Side-chain replacements in a minibinder against a Methanosarcinales protein

The target is a metallo-beta-lactamase domain-containing protein from Methanosarcinales, possibly just one domain of it.

Target sequence: MQVKKQIHAIMIPSQIPVAPGKTLDRFVYSYLIYDTEICLIDSGIKSSERVIFDYTKKLGRAPDEISLIIQS

Starting binder sequence: QVVVEREEYEEYREFVIRIAERVGGKEGLLVFRVSRRSIHRLAEVIKSLSPSIRSAIIEALELLAEEPGVSPRRKRFLRLLVRYLRRSQ

A model of the two together, with the target as the first chain:
Amino acid sequence: MQVKKQIHAIMIPSQIPVAPGKTLDRFVYSYLIYDTEICLIDSGIKSSERVIFDYTKKLGRAPDEISLIIQS
Amino acid sequence: QVVVEREEYEEYREFVIRIAERVGGKEGLLVFRVSRRSIHRLAEVIKSLSPSIRSAIIEALELLAEEPGVSPRRKRFLRLLVRYLRRSQ
């Protein structure tokens, strides 16, 4: 979801244990900076790869344009 | 911060390797983990970027700080980081 001109919030599904055998579905966000090159902030974990790459392709860009990853 | 970073780093490392494989090499990709000890290095890195990208990075960090459910400790750190970066640019 675009939240600013150059800033896209990418929702990454997450499951949080709340009781034995029970989880709560929620989302965490990675932020994609869309400019002459692409920067990711909080790129998630390996399960996030598909979501982030699909989003990048939806914008008409390629994952190889990612030049900076910042983990906060 | 260090202990949590080590466990998450293993998962992030695998993800970063997959991105590096897709970009055809590691020379065009910079990966940076931010902590209280590395704030000044992040400021140096973003100073070399265009003003547009630099401003967007700082704004996105501010959005992170204000996300619902963020812990008070993480919120305080992100707010300090944003303030430091804005002053150092």

All structures and outcomes described here are predictions from a structural model, and none has been verified by measurement.

The first step puts tyrosine in place of the binder's Glu67, and predicted affinity is neither gained nor lost. This loop glutamate lies against the target's Tyr29 and hydrogen-bonds to its Tyr31. Tyrosine gives up the hydrogen bond and only grazes Tyr29, which suggests that neither contact is essential. Glu67 stays.

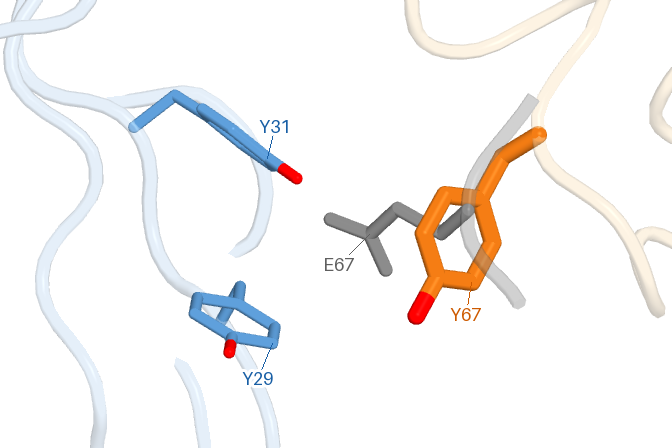
Tyrosine in place of Glu67 near the target's Tyr29 and Tyr31, with the old side chain gray, the new one orange and target residues blue. Here and below, any dashes link polar atoms that lie close in one sampled model; the text follows the consensus of the predictions, so the two can differ.

Checked in silico, valine in place of Ile57 in the binder's third helix looks like a downgrade. Isoleucine nestles among the target's Ile33, Cys39, Ile41 and Ile70. Valine, one carbon shorter, keeps Ile33 and Cys39 but no longer reaches Ile41 or Ile70. The likely cost is a poorly filled hydrophobic patch, and Ile57 is retained.

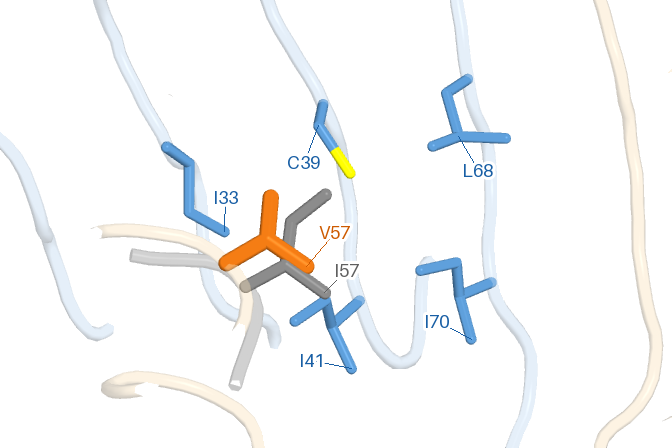
Valine in place of Ile57, with the target's Ile33, Cys39, Ile41, Leu68 and Ile70.

As for isoleucine in place of Leu61, one turn along that helix, the modelled binder holds the target about as tightly as the best design so far. Leucine rests on the target's Ile41, whereas isoleucine, which branches closer to the backbone, hardly meets it. Close contact here seems dispensable, at least while the residue stays hydrophobic. The replacement is not kept.

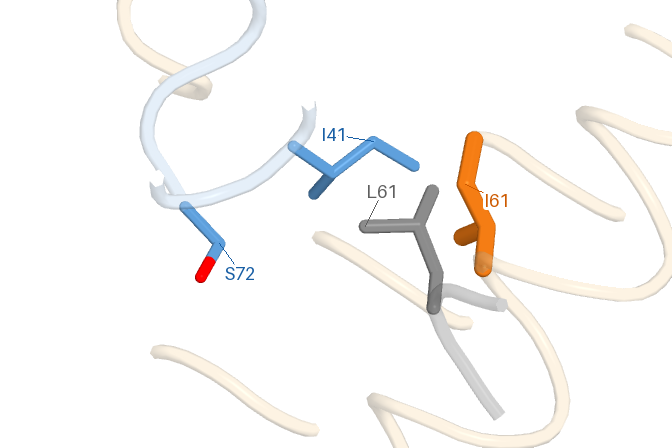
Isoleucine in place of Leu61, with the target's Ile41 and Ser72.

With valine in place of the binder's Leu29, the hold on the target is expected to loosen. From the loop just before the binder's strand, leucine spans the target's Ile66, Ser67 and Ile69. Valine touches only Ile69, so it is probably too short to cover this surface. Leu29 remains.

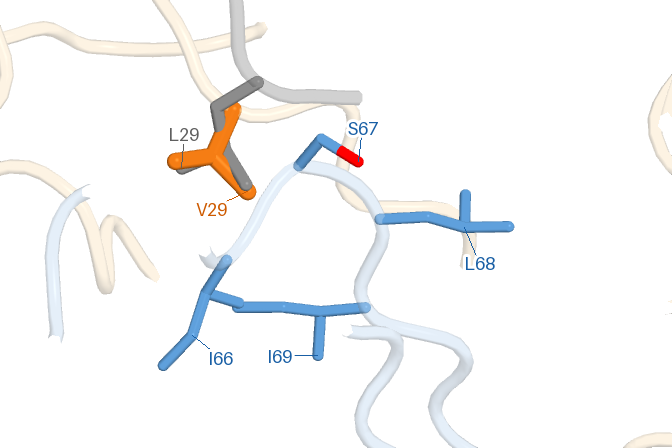
Valine in place of Leu29, with the target's Ile66, Ser67, Leu68 and Ile69.

Phenylalanine in place of Tyr12, in the binder's first helix, probably makes no difference to predicted binding. The ring stays against the target's Gln71 and also meets Ile69, while the binder's nearby Phe15 slips away from the target's Ile45 and Lys46. The tyrosine hydroxyl appears to contribute little, but removing it brings no advantage, so Tyr12 stays.

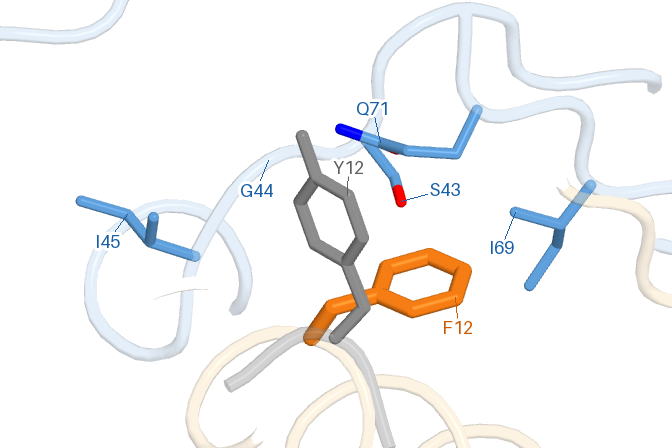
Phenylalanine in place of Tyr12, with the target's Ser43, Gly44, Ile45, Ile69 and Gln71.

The variant with phenylalanine in place of Leu30 is predicted to be just as able to bind. This residue lies in the binder's strand, where its backbone hydrogen-bonds to the backbone of the target's Ser67 and Ile69. Phenylalanine preserves that pairing but loses leucine's side-chain contact with the target's Leu68, which the binder's Phe32 now touches. It is not carried forward.

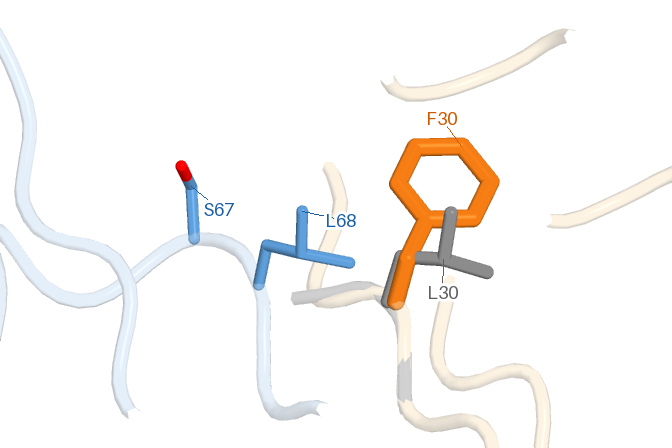
Phenylalanine in place of Leu30, with the target's Ser67 and Leu68.

Serine in place of the same Leu30 leaves computed affinity about where it is. Again the backbone hydrogen bonds survive and the binder's Phe32 takes over contact with the target's Leu68. When a large aromatic residue and a small polar one fare alike, a fair inference is that the position works mainly through its backbone. The starting sequence is still the best design so far.

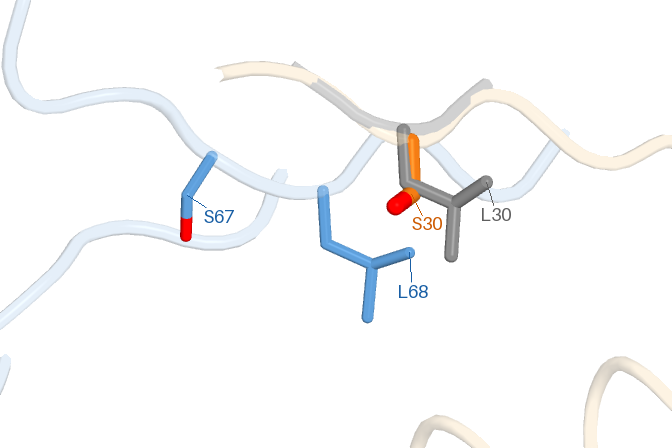
Serine in place of Leu30, with the target's Ser67 and Leu68.

In silico, lysine in place of Leu64 in the binder's third helix looks like an upgrade. Leucine sits against the target's Tyr31 and Asp42, offering the acidic group no polar partner. Lysine lays its hydrocarbon stem along the target's Tyr31 and Ile41, forms a salt bridge with Asp42 and hydrogen-bonds to the backbone of Tyr29. The gain plausibly comes from satisfying those polar groups while keeping nonpolar contact. This becomes the best design so far, and Lys64 is carried forward.

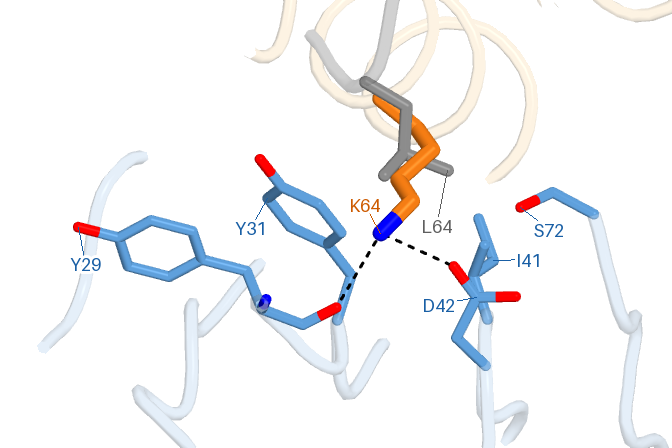
Lysine in place of Leu64, with the target's Tyr29, Tyr31, Ile41, Asp42 and Ser72.

Regarding methionine in place of the binder's Leu29, predicted binding matches that of the best design so far, now the Lys64 version. Methionine lets go of the target's Ile66 but keeps Ser67 and Ile69. Since valine loses Ser67 as well and fares worse, enough length to reach Ser67 may matter more than touching Ile66. Leucine stays.

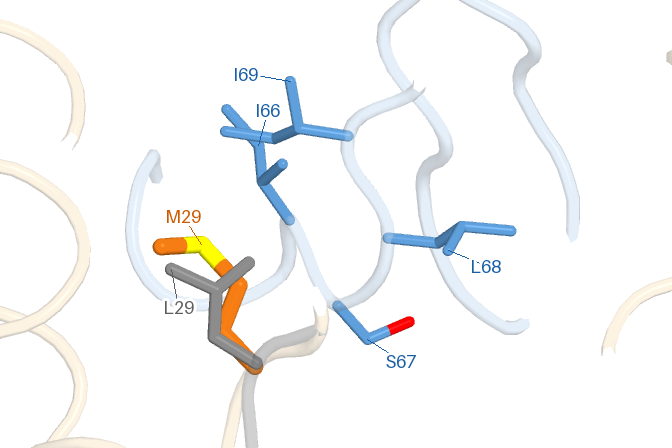
Methionine in place of Leu29, with the target's Ile66, Ser67, Leu68 and Ile69.

With lysine in place of Glu11 in the binder's first helix, the modelled grip holds steady. Glutamate lies against the target's Ile45 and Lys46, while lysine makes no lasting contact with the target. Reversing a charge beside Lys46 might seem costly, so the tolerance suggests a peripheral position. The replacement is dropped.

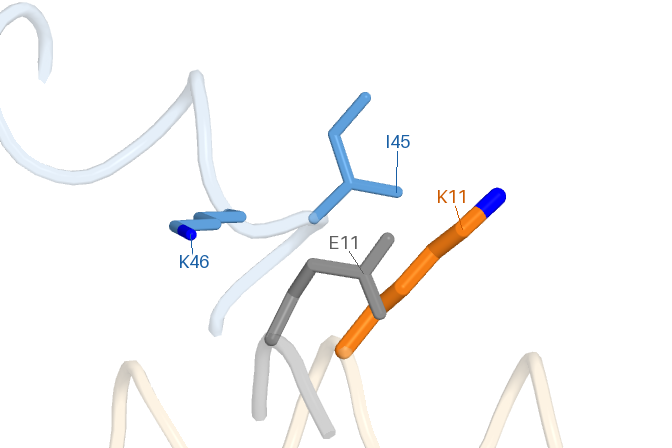
Lysine in place of Glu11, with the target's Ile45 and Lys46.

Alanine in place of Val31, in the binder's strand, probably has no real effect on predicted binding. Valine leans on the target's Ile69, and alanine's lone methyl group scarcely reaches it. That contact apparently carries little weight, perhaps because the binder's Leu29 also covers Ile69. Val31 is retained.

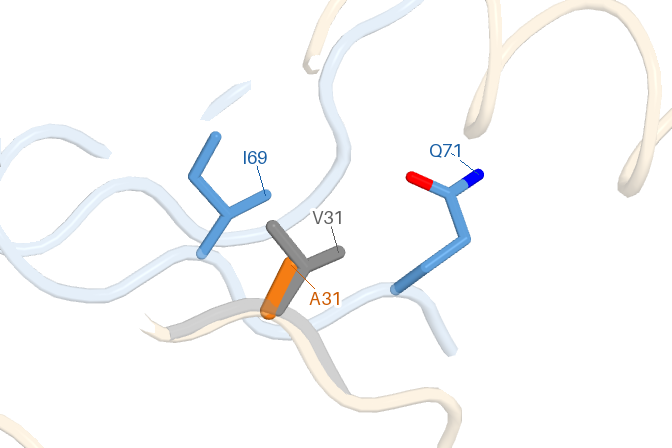
Alanine in place of Val31, with the target's Ile69 and Gln71.

A variant with isoleucine in place of Val31 is likewise expected to bind about as well as the best design so far. The extra carbon leaves it with the same partner, the target's Ile69. Among these three aliphatic residues, size seems to matter little, and valine stays.

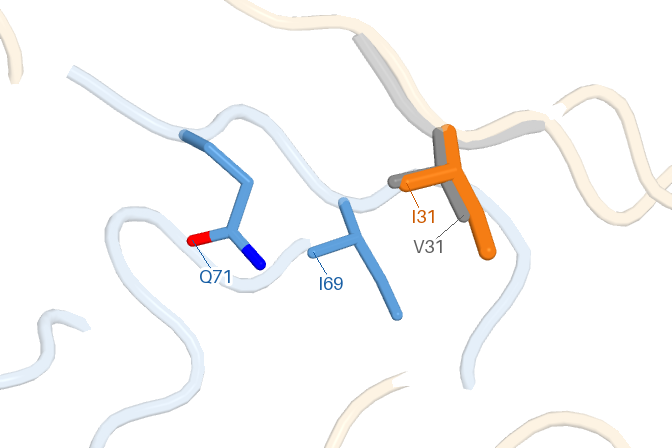
Isoleucine in place of Val31, with the target's Ile69 and Gln71.

With phenylalanine in place of the binder's Leu30, this time alongside Lys64, predicted affinity neither rises nor falls. In this background leucine already contributes only backbone hydrogen bonds to the target's Ser67 and Ile69, and phenylalanine does the same. That supports the earlier reading of this position, and Leu30 remains.

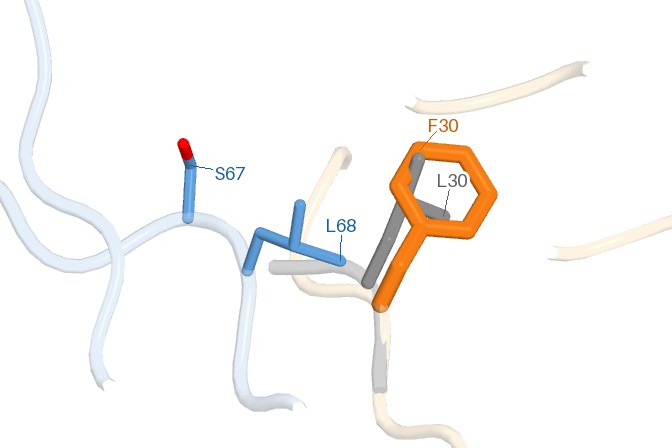
Phenylalanine in place of Leu30 in the Lys64 design, with the target's Ser67 and Leu68.

Checked computationally, arginine in place of the binder's Lys64 looks like a wash. Arginine reproduces the salt bridge to the target's Asp42, the hydrogen bond to the Tyr29 backbone and the contact with Tyr31, though it no longer touches Ile41. The shared feature, a positive charge on a long stem, is probably what this site rewards. Lysine is kept.

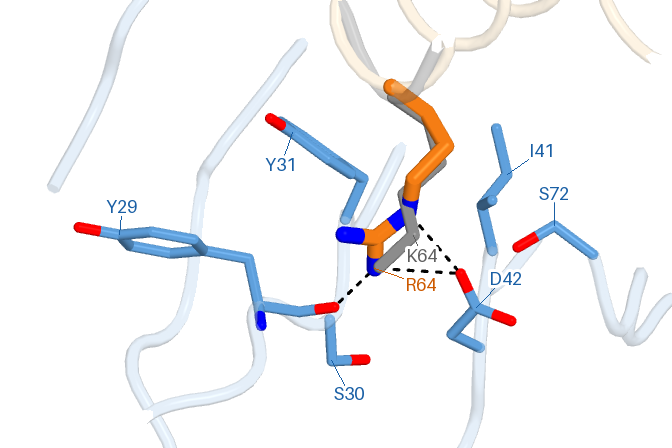
Arginine in place of Lys64, with the target's Tyr29, Ser30, Tyr31, Ile41, Asp42 and Ser72.

As for alanine in place of Ile53, near the start of the binder's third helix, the binder is predicted to bind more tightly. Isoleucine presses a bulky nonpolar group against the target's Asp35 and Glu37, whereas alanine touches only Asp35. Around it, the binder's Ser50 gains a hydrogen bond to Asp35, and its Ile46 and Ala56 meet the target's Ile70 and Ile33, respectively. Removing bulk from an acidic loop may let the neighbors settle more comfortably. Ala53 joins Lys64 in the best design so far.

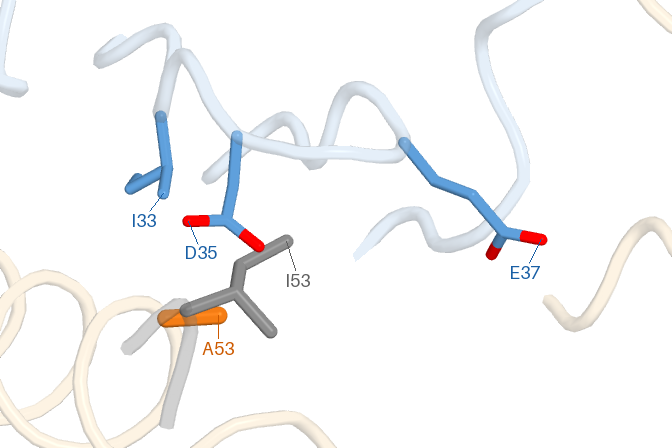
Alanine in place of Ile53, with the target's Ile33, Asp35 and Glu37.

With glutamate in place of Leu63, also in the binder's third helix, the hold is expected to loosen sharply. Leucine covers the ring of the target's Tyr31, and glutamate makes only glancing contact with it. The binder also loses Ala60's contact with the target's Ile7 and Ser52's hydrogen bond to Asp35. A new salt bridge from the binder's Glu59 to the target's Lys4 does not compensate. A charged group is probably a poor substitute for nonpolar cover on this ring, so Leu63 stays.

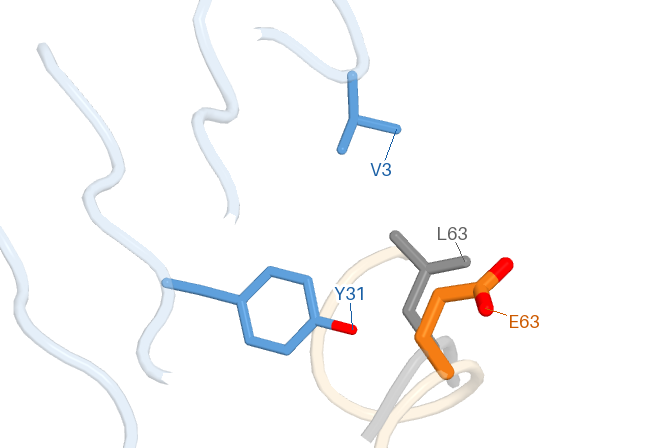
Glutamate in place of Leu63, with the target's Val3 and Tyr31.

Tyrosine in place of Leu42, in the binder's second helix, probably impairs predicted binding severely. Leucine fits against the target's Ile70, but tyrosine finds no stable target contact, and the binder's Arg74 and Leu78 lose their packing against the target's Ser72. The larger, rigid ring may not fit the space leucine occupies, disturbing the surrounding helices. It is not kept.

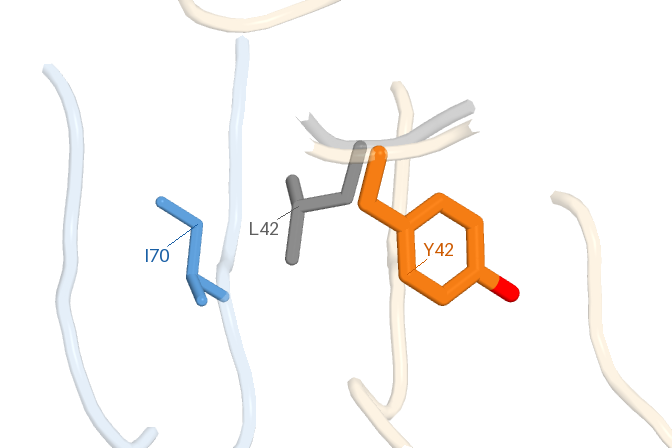
Tyrosine in place of Leu42, with the target's Ile70.

The best design overall carries lysine in place of Leu64 and alanine in place of Ile53. It is predicted to bind far better than the starting design, and its interface is modelled with confidence.

Final binder sequence: QVVVEREEYEEYREFVIRIAERVGGKEGLLVFRVSRRSIHRLAEVIKSLSPSARSAIIEALELKAEEPGVSPRRKRFLRLLVRYLRRSQ

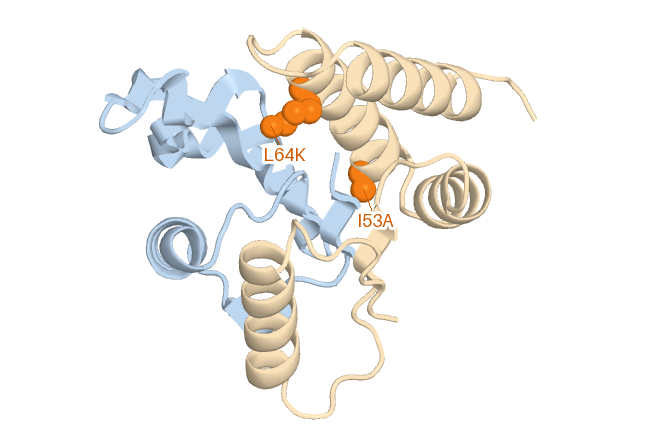
The whole final complex, with the target pale blue, the binder pale orange and the side chains that differ from the start as orange spheres.

For this target, the predictions favor a binder strand whose backbone, at positions 30, 32 and 34, pairs with the target's Ser67, Ile69 and Gln71, surrounded by well-fitted hydrophobic side chains. On the binder, that means leucine at 42 against the target's Ile70, leucine at 63 over its Tyr31, isoleucine at 57 by its Ile33 and Cys39, and leucine or methionine at 29 reaching its Ser67 and Ile69. The binder's first helix adds Phe15 and Ile19 against the target's helix, with salt bridges to the target's Lys46 and Glu49, though these steps leave those contacts untested.

Beside the target's acidic residues, the predictions favor lysine or arginine at binder position 64, facing Asp42, and a small residue such as alanine at 53, facing Asp35. They argue against large nonpolar side chains at those two spots, shortening 29 or 57 to valine, glutamate at 63 and tyrosine at 42. Binder positions 11, 12, 30, 31, 61 and 67 tolerate the replacements tried, with no predicted gain.